Biochemist: This site on methylmalonyl-CoA/ethylmalonyl-CoA epimerase from Pseudomonadota mixes greasy side chains, charges and exposed strand backbone. A binder must cover the first while replacing water at the other two. Our candidate is a 63-residue minibinder.

Target: MPTYQYWHHHGAISVPDLEAAIAWYDSVLGFKLERRIRIDAIPADVAFVRNGPLRMEIFQVPEAHPLPDERRIPNQDLKTHGNKHVSFATDDVHALADELRRRGADIVFVADFEWGSNVFLRDNAGNLIEFVQEKPETETRAHL

Starting binder: MKEIIEELLKKYDEESADLLGYAASLKDEIKEKLGVNSELEAKGNDVKLHLDNGEIYKYRRKK

Predicted structure:
Amino acid sequence: MPTYQYWHHHGAISVPDLEAAIAWYDSVLGFKLERRIRIDAIPADVAFVRNGPLRMEIFQVPEAHPLPDERRIPNQDLKTHGNKHVSFATDDVHALADELRRRGADIVFVADFEWGSNVFLRDNAGNLIEFVQEKPETETRAHL
Amino acid sequence: MKEIIEELLKKYDEESADLLGYAASLKDEIKEKLGVNSELEAKGNDVKLHLDNGEIYKYRRKK
Repeated sequence: MPTYQYWHHHGAISVPDLEAAIAWYDSVLGFKLERRIRIDAIPADVAFVRNGPLRMEIFQVPEAHPLPDERRIPNQDLKTHGNKHVSFATDDVHALADELRRRGADIVFVADFEWGSNVFLRDNAGNLIEFVQEKPETETRAHL
Repeated sequence: MKEIIEELLKKYDEESADLLGYAASLKDEIKEKLGVNSELEAKGNDVKLHLDNGEIYKYRRKK
């Protein structure tokens, strides 16, 4: 039986202003514009932005509806079915949060737990983003 | 300002029973009422609210 391999390629978001989102992801998260695409059939203007193995697809669609207020709040967003926030792994959440704060990010919280630490923030369109630092797995941490 | 901040921290901790899960609502209400940006820092039940004016408010959540 053939084994097919797959891996993560990109997340996707829809935003009211594509050029503002490209600039925000560059200046705040260090994602560089990879390409712009026009899809006439939707219609949509699209950008891929990339930071190493991390990639986001960003859509701007005419007459799109604004992000609902409840989707801007982590635990309220969970009450609507569908895709939620994107999460990226990082080695030092607290150091990253300090840098994101200096860059003017809309940080919601930074927290420490037994499993590790995270930061939640919102991009310039209100989309939820998480960075996660997991503690190294050990025999003592294998039981939950 | 201090009284309002402390009331809001208590409100979101007690009424939502999940201060971190509703921290975005707290942040937005603080911005609306006081005109300052804020963020939460949590280590277990010990929480600090950091305002962009440099002030820090300590709070201990119930859980």

How do they fit together?

Structural biologist: The structures, and every verdict on binding, are computed rather than measured. The binder's first strand pairs with target V108, V110 and D112, while its second helix lies across F109 and reaches I73 and N75. Residues numbered up to 63 are the binder's here, and higher numbers are the target's. Each mutant is compared with the baseline, the best design so far.

Biochemist: Take D18->L + S25->I. Loop residue D18 hydrogen-bonds to N75, and helical S25 grazes I73.

Structural biologist: Predicted binding is much weaker, with no reliable pose. Leucine cannot make aspartate's hydrogen bond and isoleucine may crowd the helix, but either could be responsible.

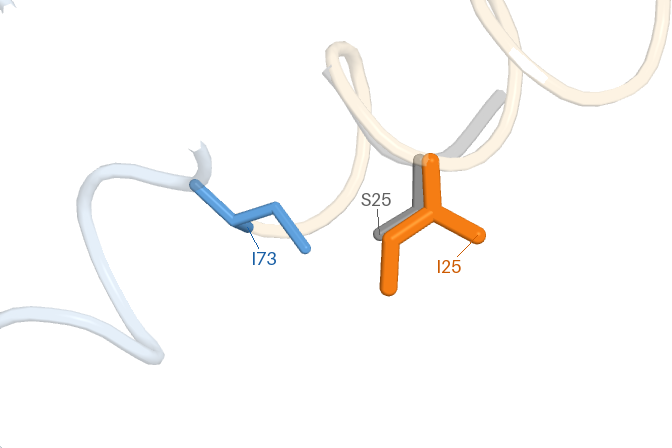
S25->I near target I73, with the old side chain gray, the new one orange and the target blue. Here and below, any dashes link polar atoms that lie close in one sampled model; a bond that most other predictions lack is treated as absent in the text.

Biochemist: What about D28->S + A42->Y? D28, on the helix, forms a salt bridge with R122. A42, on the strand, touches A111 and makes backbone bonds to V110 and D112.

Structural biologist: The calculation strongly disfavors the pair and cannot place it confidently. Serine gives up the charge, while tyrosine may be too bulky where the strands meet.

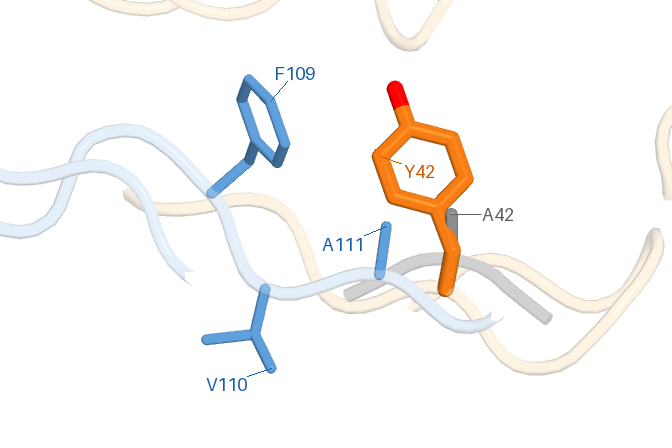
A42->Y beside target F109, V110 and A111.

Biochemist: And D28->E alone, lengthening the partner of R122?

Structural biologist: It is expected to hurt, and the pose becomes uncertain. The charge is unchanged, so the extra methylene may be awkward in this setting.

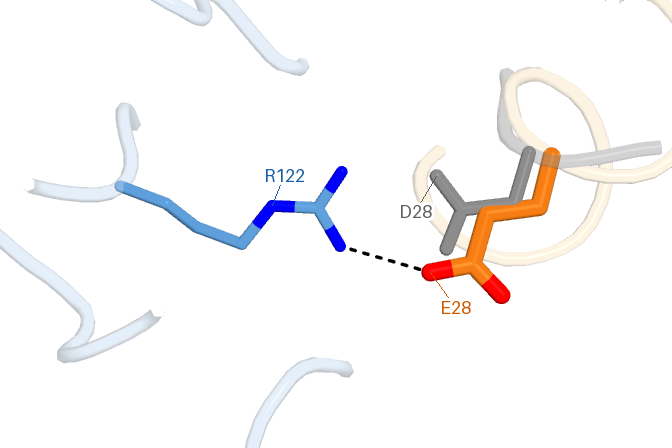
D28->E with target R122.

Biochemist: In L20->T + L40->E, both leucines start against F109. L20 also touches F113, and L40 pairs its backbone with V108 and V110.

Structural biologist: That is predicted to destabilize the complex greatly. No dependable arrangement emerges, plausibly because a small polar group and an acid make poor cover for an aromatic ring.

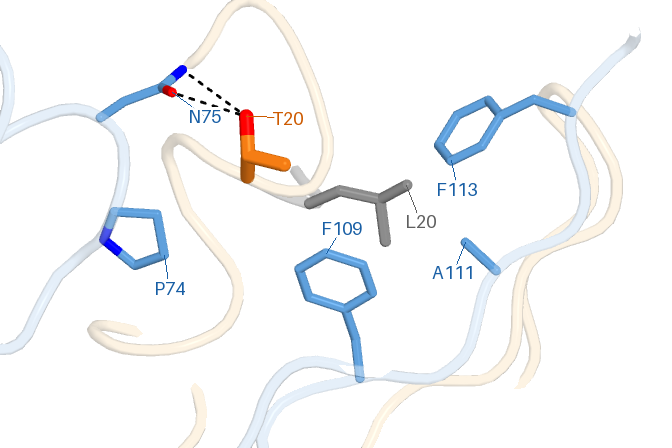
L20->T among target P74, N75, F109, A111 and F113.

Biochemist: How does G21->I + E41->Q fare? Helical G21 has a backbone bond to N75, and strand residue E41 brushes V110.

Structural biologist: Predicted binding is weaker. I21 touches I73, N75 and Q76 in place of that bond, and Q41 only skims R101 and V110. L20 moves from F113 toward P74 and N75, and Y22 loses N75 and Q76. The added bulk may displace the helix, though neither substitution is isolated.

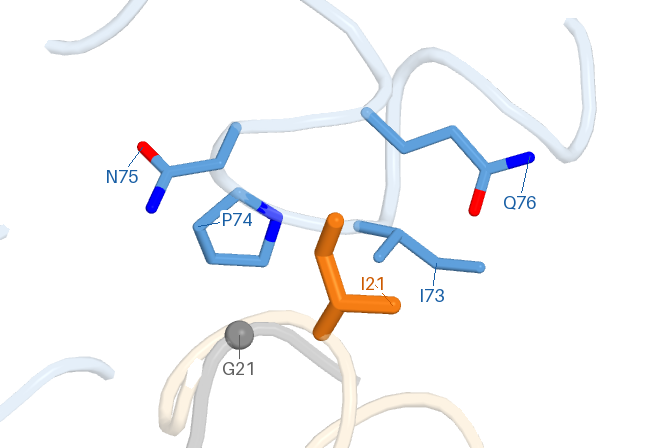
G21->I with target I73, P74, N75 and Q76.

Biochemist: Consider S25->T, at that light contact with I73.

Structural biologist: The calculation disfavors it. Threonine touches I73 just as lightly, so the contacts offer no explanation. Beta-branched residues tend to suit helices poorly, which could apply to the earlier isoleucine too.

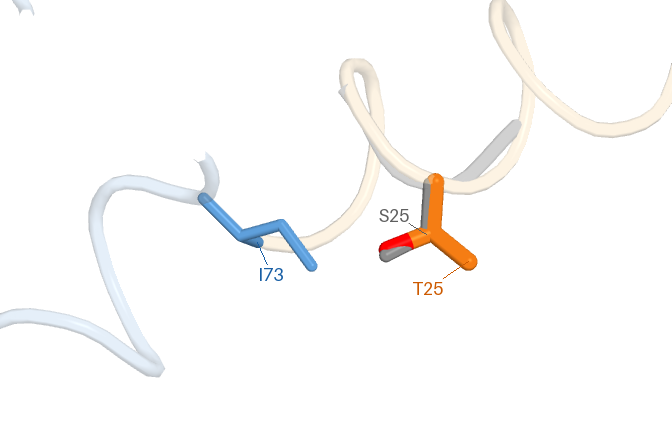
S25->T near target I73.

Biochemist: D28->N + S38->E changes the partner of R122 and a strand residue that grazes I107. What happens?

Structural biologist: Predicted binding is about the same, so the baseline stays. N28 trades the salt bridge for a hydrogen bond to the R72 backbone, and E38 remains peripheral. L19 gains F109 and F113, L20 swaps F113 for P74, and G21 and Y22 lose their N75 contacts. The gains may offset the losses.

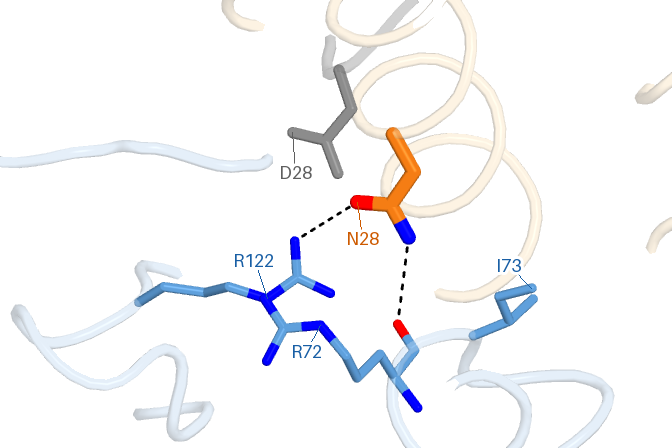
D28->N with target R72, I73 and R122.

Biochemist: What of G21->Y + A23->P? G21 bonds to N75, and A23 sits against F109.

Structural biologist: Together they are expected to hurt badly, and no trustworthy pose results. Proline lacks the amide hydrogen a helix uses, and tyrosine needs far more room than glycine.

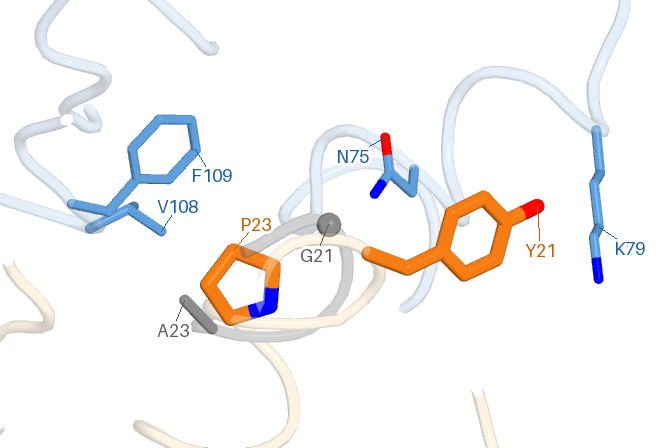
G21->Y + A23->P near target N75, K79, V108 and F109.

Biochemist: L20->Q + A23->L alters two helix residues touching F109, with L20 also on F113.

Structural biologist: The calculation disfavors this heavily and leaves the placement unresolved. Glutamine brings polarity to a greasy patch, and leucine may overfill alanine's space.

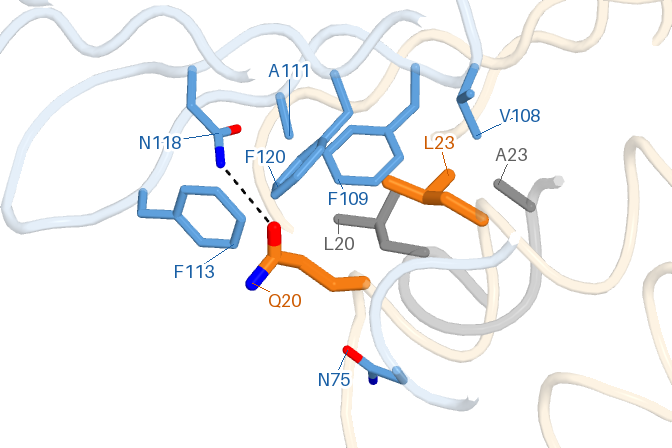
L20->Q + A23->L among target residues including V108, F109, F113 and F120.

Biochemist: And A23->K + S38->W, at the F109 contact and the fringe of I107?

Structural biologist: Predicted binding is far weaker, without a convincing pose. Lysine may bury a charge against the ring. Position 23 seems to prefer something small, although each replacement there comes with another substitution.

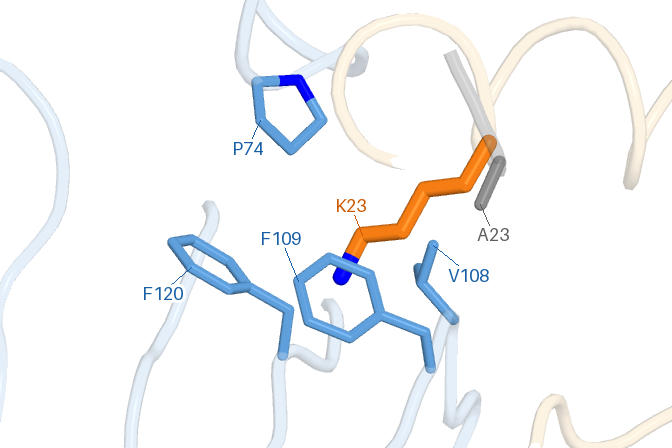
A23->K laid onto the earlier design's pose, with target P74, V108, F109 and F120.

Biochemist: How about A24->V? This helical alanine touches I73 and V108.

Structural biologist: It is predicted to stabilize the complex greatly, and becomes the baseline. V24 rests against P74, L19 gains F109, and L20 leaves F113 for P74 and F120. G21 and Y22 lose their N75 contacts. Two extra methyl groups seem to seat the helix better on the hydrophobic surface, outweighing any cost of branching.

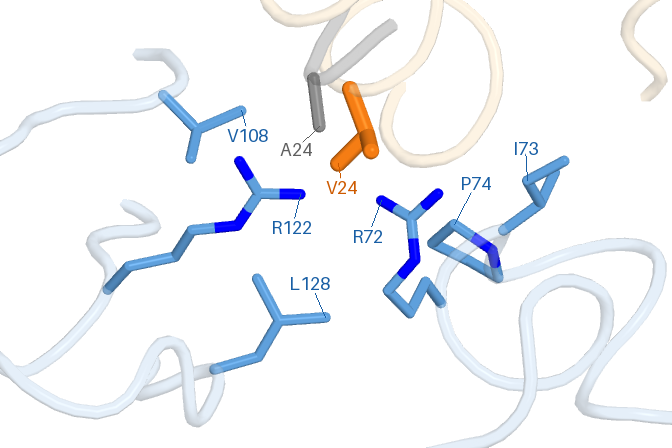
A24->V among target R72, I73, P74, V108, R122 and L128.

Biochemist: With V24 in place, take S25->I + K27->I. S25 skims I73. K27, on the same helix, forms a salt bridge with D106, bonds to the I107 backbone and touches V108.

Structural biologist: This is expected to hurt severely, and the model finds no secure pose. Isoleucine can make neither of lysine's polar interactions, and branching at 25 is already suspect.

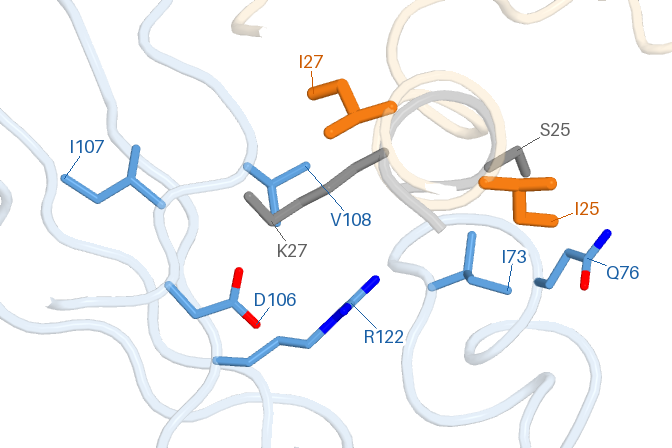
K27->I + S25->I near target residues including I73, D106, I107 and V108.

Biochemist: What does I5->V do? I5 is in the first helix and has no persistent target contact.

Structural biologist: Predicted binding is essentially unchanged, and I5 stays. Valine also remains clear of the target, which likely explains the indifference.

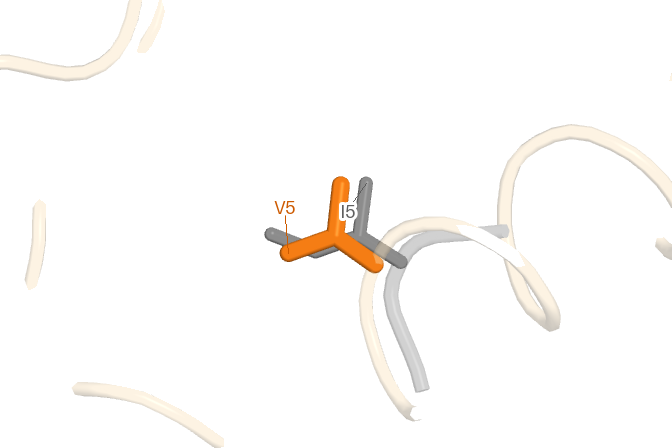
I5->V, with no target residue close enough to draw.

Biochemist: Now L20->R + L40->R. L20 touches P74, F109 and F120, while L40 touches F109 from the paired strand.

Structural biologist: The pair is predicted to destabilize the complex sharply. No credible pose remains, probably because burying charges in this patch carries a steep desolvation cost.

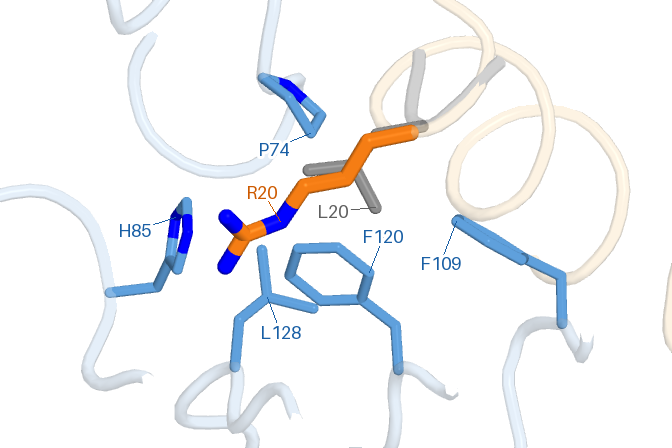
L20->R laid onto the earlier design's pose, with target P74, H85, F109, F120 and L128.

Biochemist: And S38->T, where serine just reaches I107?

Structural biologist: It is disfavored by the calculation. T38 still only brushes I107, but L19 loses F109, L20 returns from P74 and F120 to F113, and Y22 meets I73 and Q76. This seems to undo much of the repacking that accompanies V24, though how a methyl here causes that is unclear.

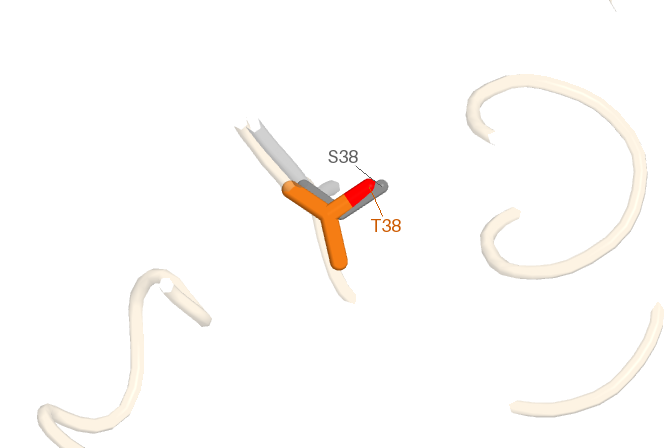
S38->T, with no target residue near enough to be shown.

Biochemist: Consider V24->A + E39->K. V24 touches P74, and strand residue E39 lies against I107 and forms a salt bridge with R101.

Structural biologist: Predicted binding is much weaker, and the pose is in doubt. Restoring alanine presumably surrenders valine's advantage, while lysine would put like charges together at R101.

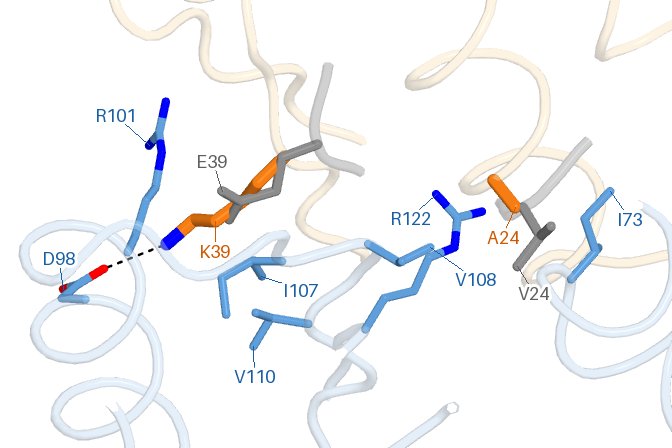
E39->K + V24->A near target residues including I73, R101, I107 and V108.

Biochemist: L20->F + L40->M keeps both positions hydrophobic. L20 starts against P74, F109 and F120, and L40 against F109.

Structural biologist: The calculation strongly disfavors it. F20 keeps those neighbors and adds L128, while M40 retains F109 and the backbone pairing. The contacts do not explain the loss, but leucine's shape may matter at one or both positions.

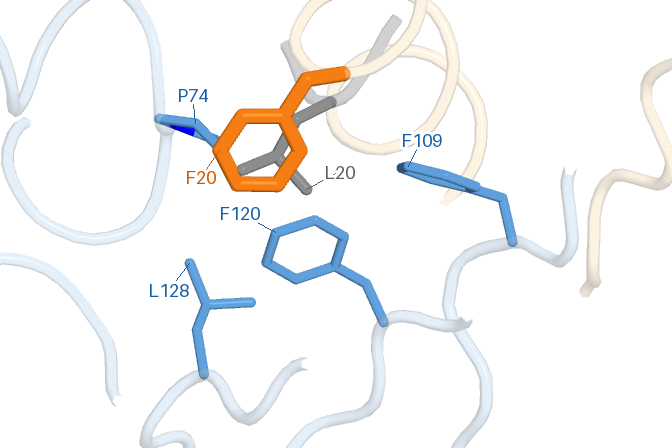
L20->F with target P74, F109, F120 and L128.

Biochemist: What about Y22->F + D28->E? Y22, on the second helix, now has no lasting target contact, and D28 pairs with R122.

Structural biologist: This is expected to help, and becomes the baseline. E28 bridges both R72 and R122, while F22 grazes N75. S16 and the G21 backbone gain hydrogen bonds to N75, and V24 adds V108. Glutamate alone is disfavored in the starting design, so its reach may pay off only alongside V24 or F22. The credit cannot be divided between the two substitutions.

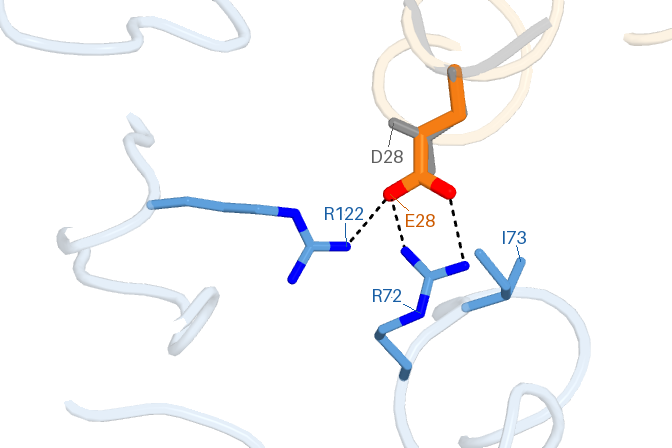
D28->E with target R72, I73 and R122.

Biochemist: Which design comes out best overall?

Structural biologist: The one carrying Y22->F + A24->V + D28->E. Its predicted binding is far stronger than that of the starting design, and its interface is modelled with confidence.

Final binder: MKEIIEELLKKYDEESADLLGFAVSLKEEIKEKLGVNSELEAKGNDVKLHLDNGEIYKYRRKK

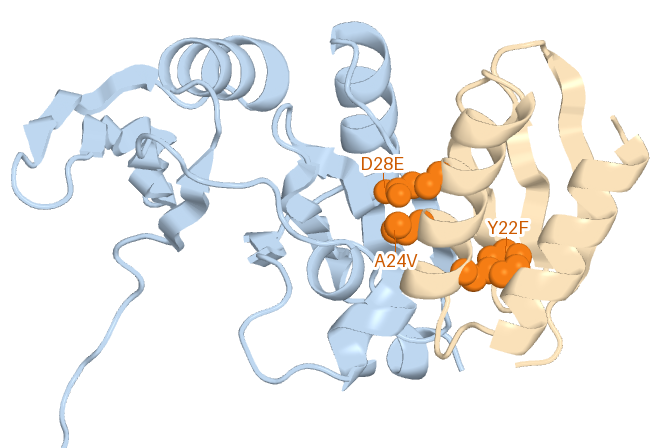
The whole final complex, with the target pale blue, the binder pale orange and side chains that differ from the start as orange spheres.

Biochemist: So what does this target want from a binder?

Structural biologist: The predictions favor a closely fitted hydrophobic center. L19, L20, A23 and L40 surround target F109, L20 reaches P74 and F120, and V24 meets P74 and V108. Valine at 24 is the clearest single gain. Alongside, the backbones of L40, A42 and G44 pair with the target strand from V108 to D112.

At the rim they favor complementary charges: K27 for D106, E39 for R101 and, with V24 and F22 present, E28 for R72 and R122. A neutral amide at 28 is also tolerated in one mutant. Small residues at 16, 21 and 25 hydrogen-bond to N75.

They disfavor threonine at 25 or 38. On evidence from paired substitutions, they also argue against polar or charged groups at 20 and 40, bulk at 21, 23 and 42, proline in the contact helix, and removing or reversing the charges at 27 and 39. Even the larger hydrophobic pair F20 and M40 is disfavored, so the center appears to need the right shape as well as nonpolar chemistry.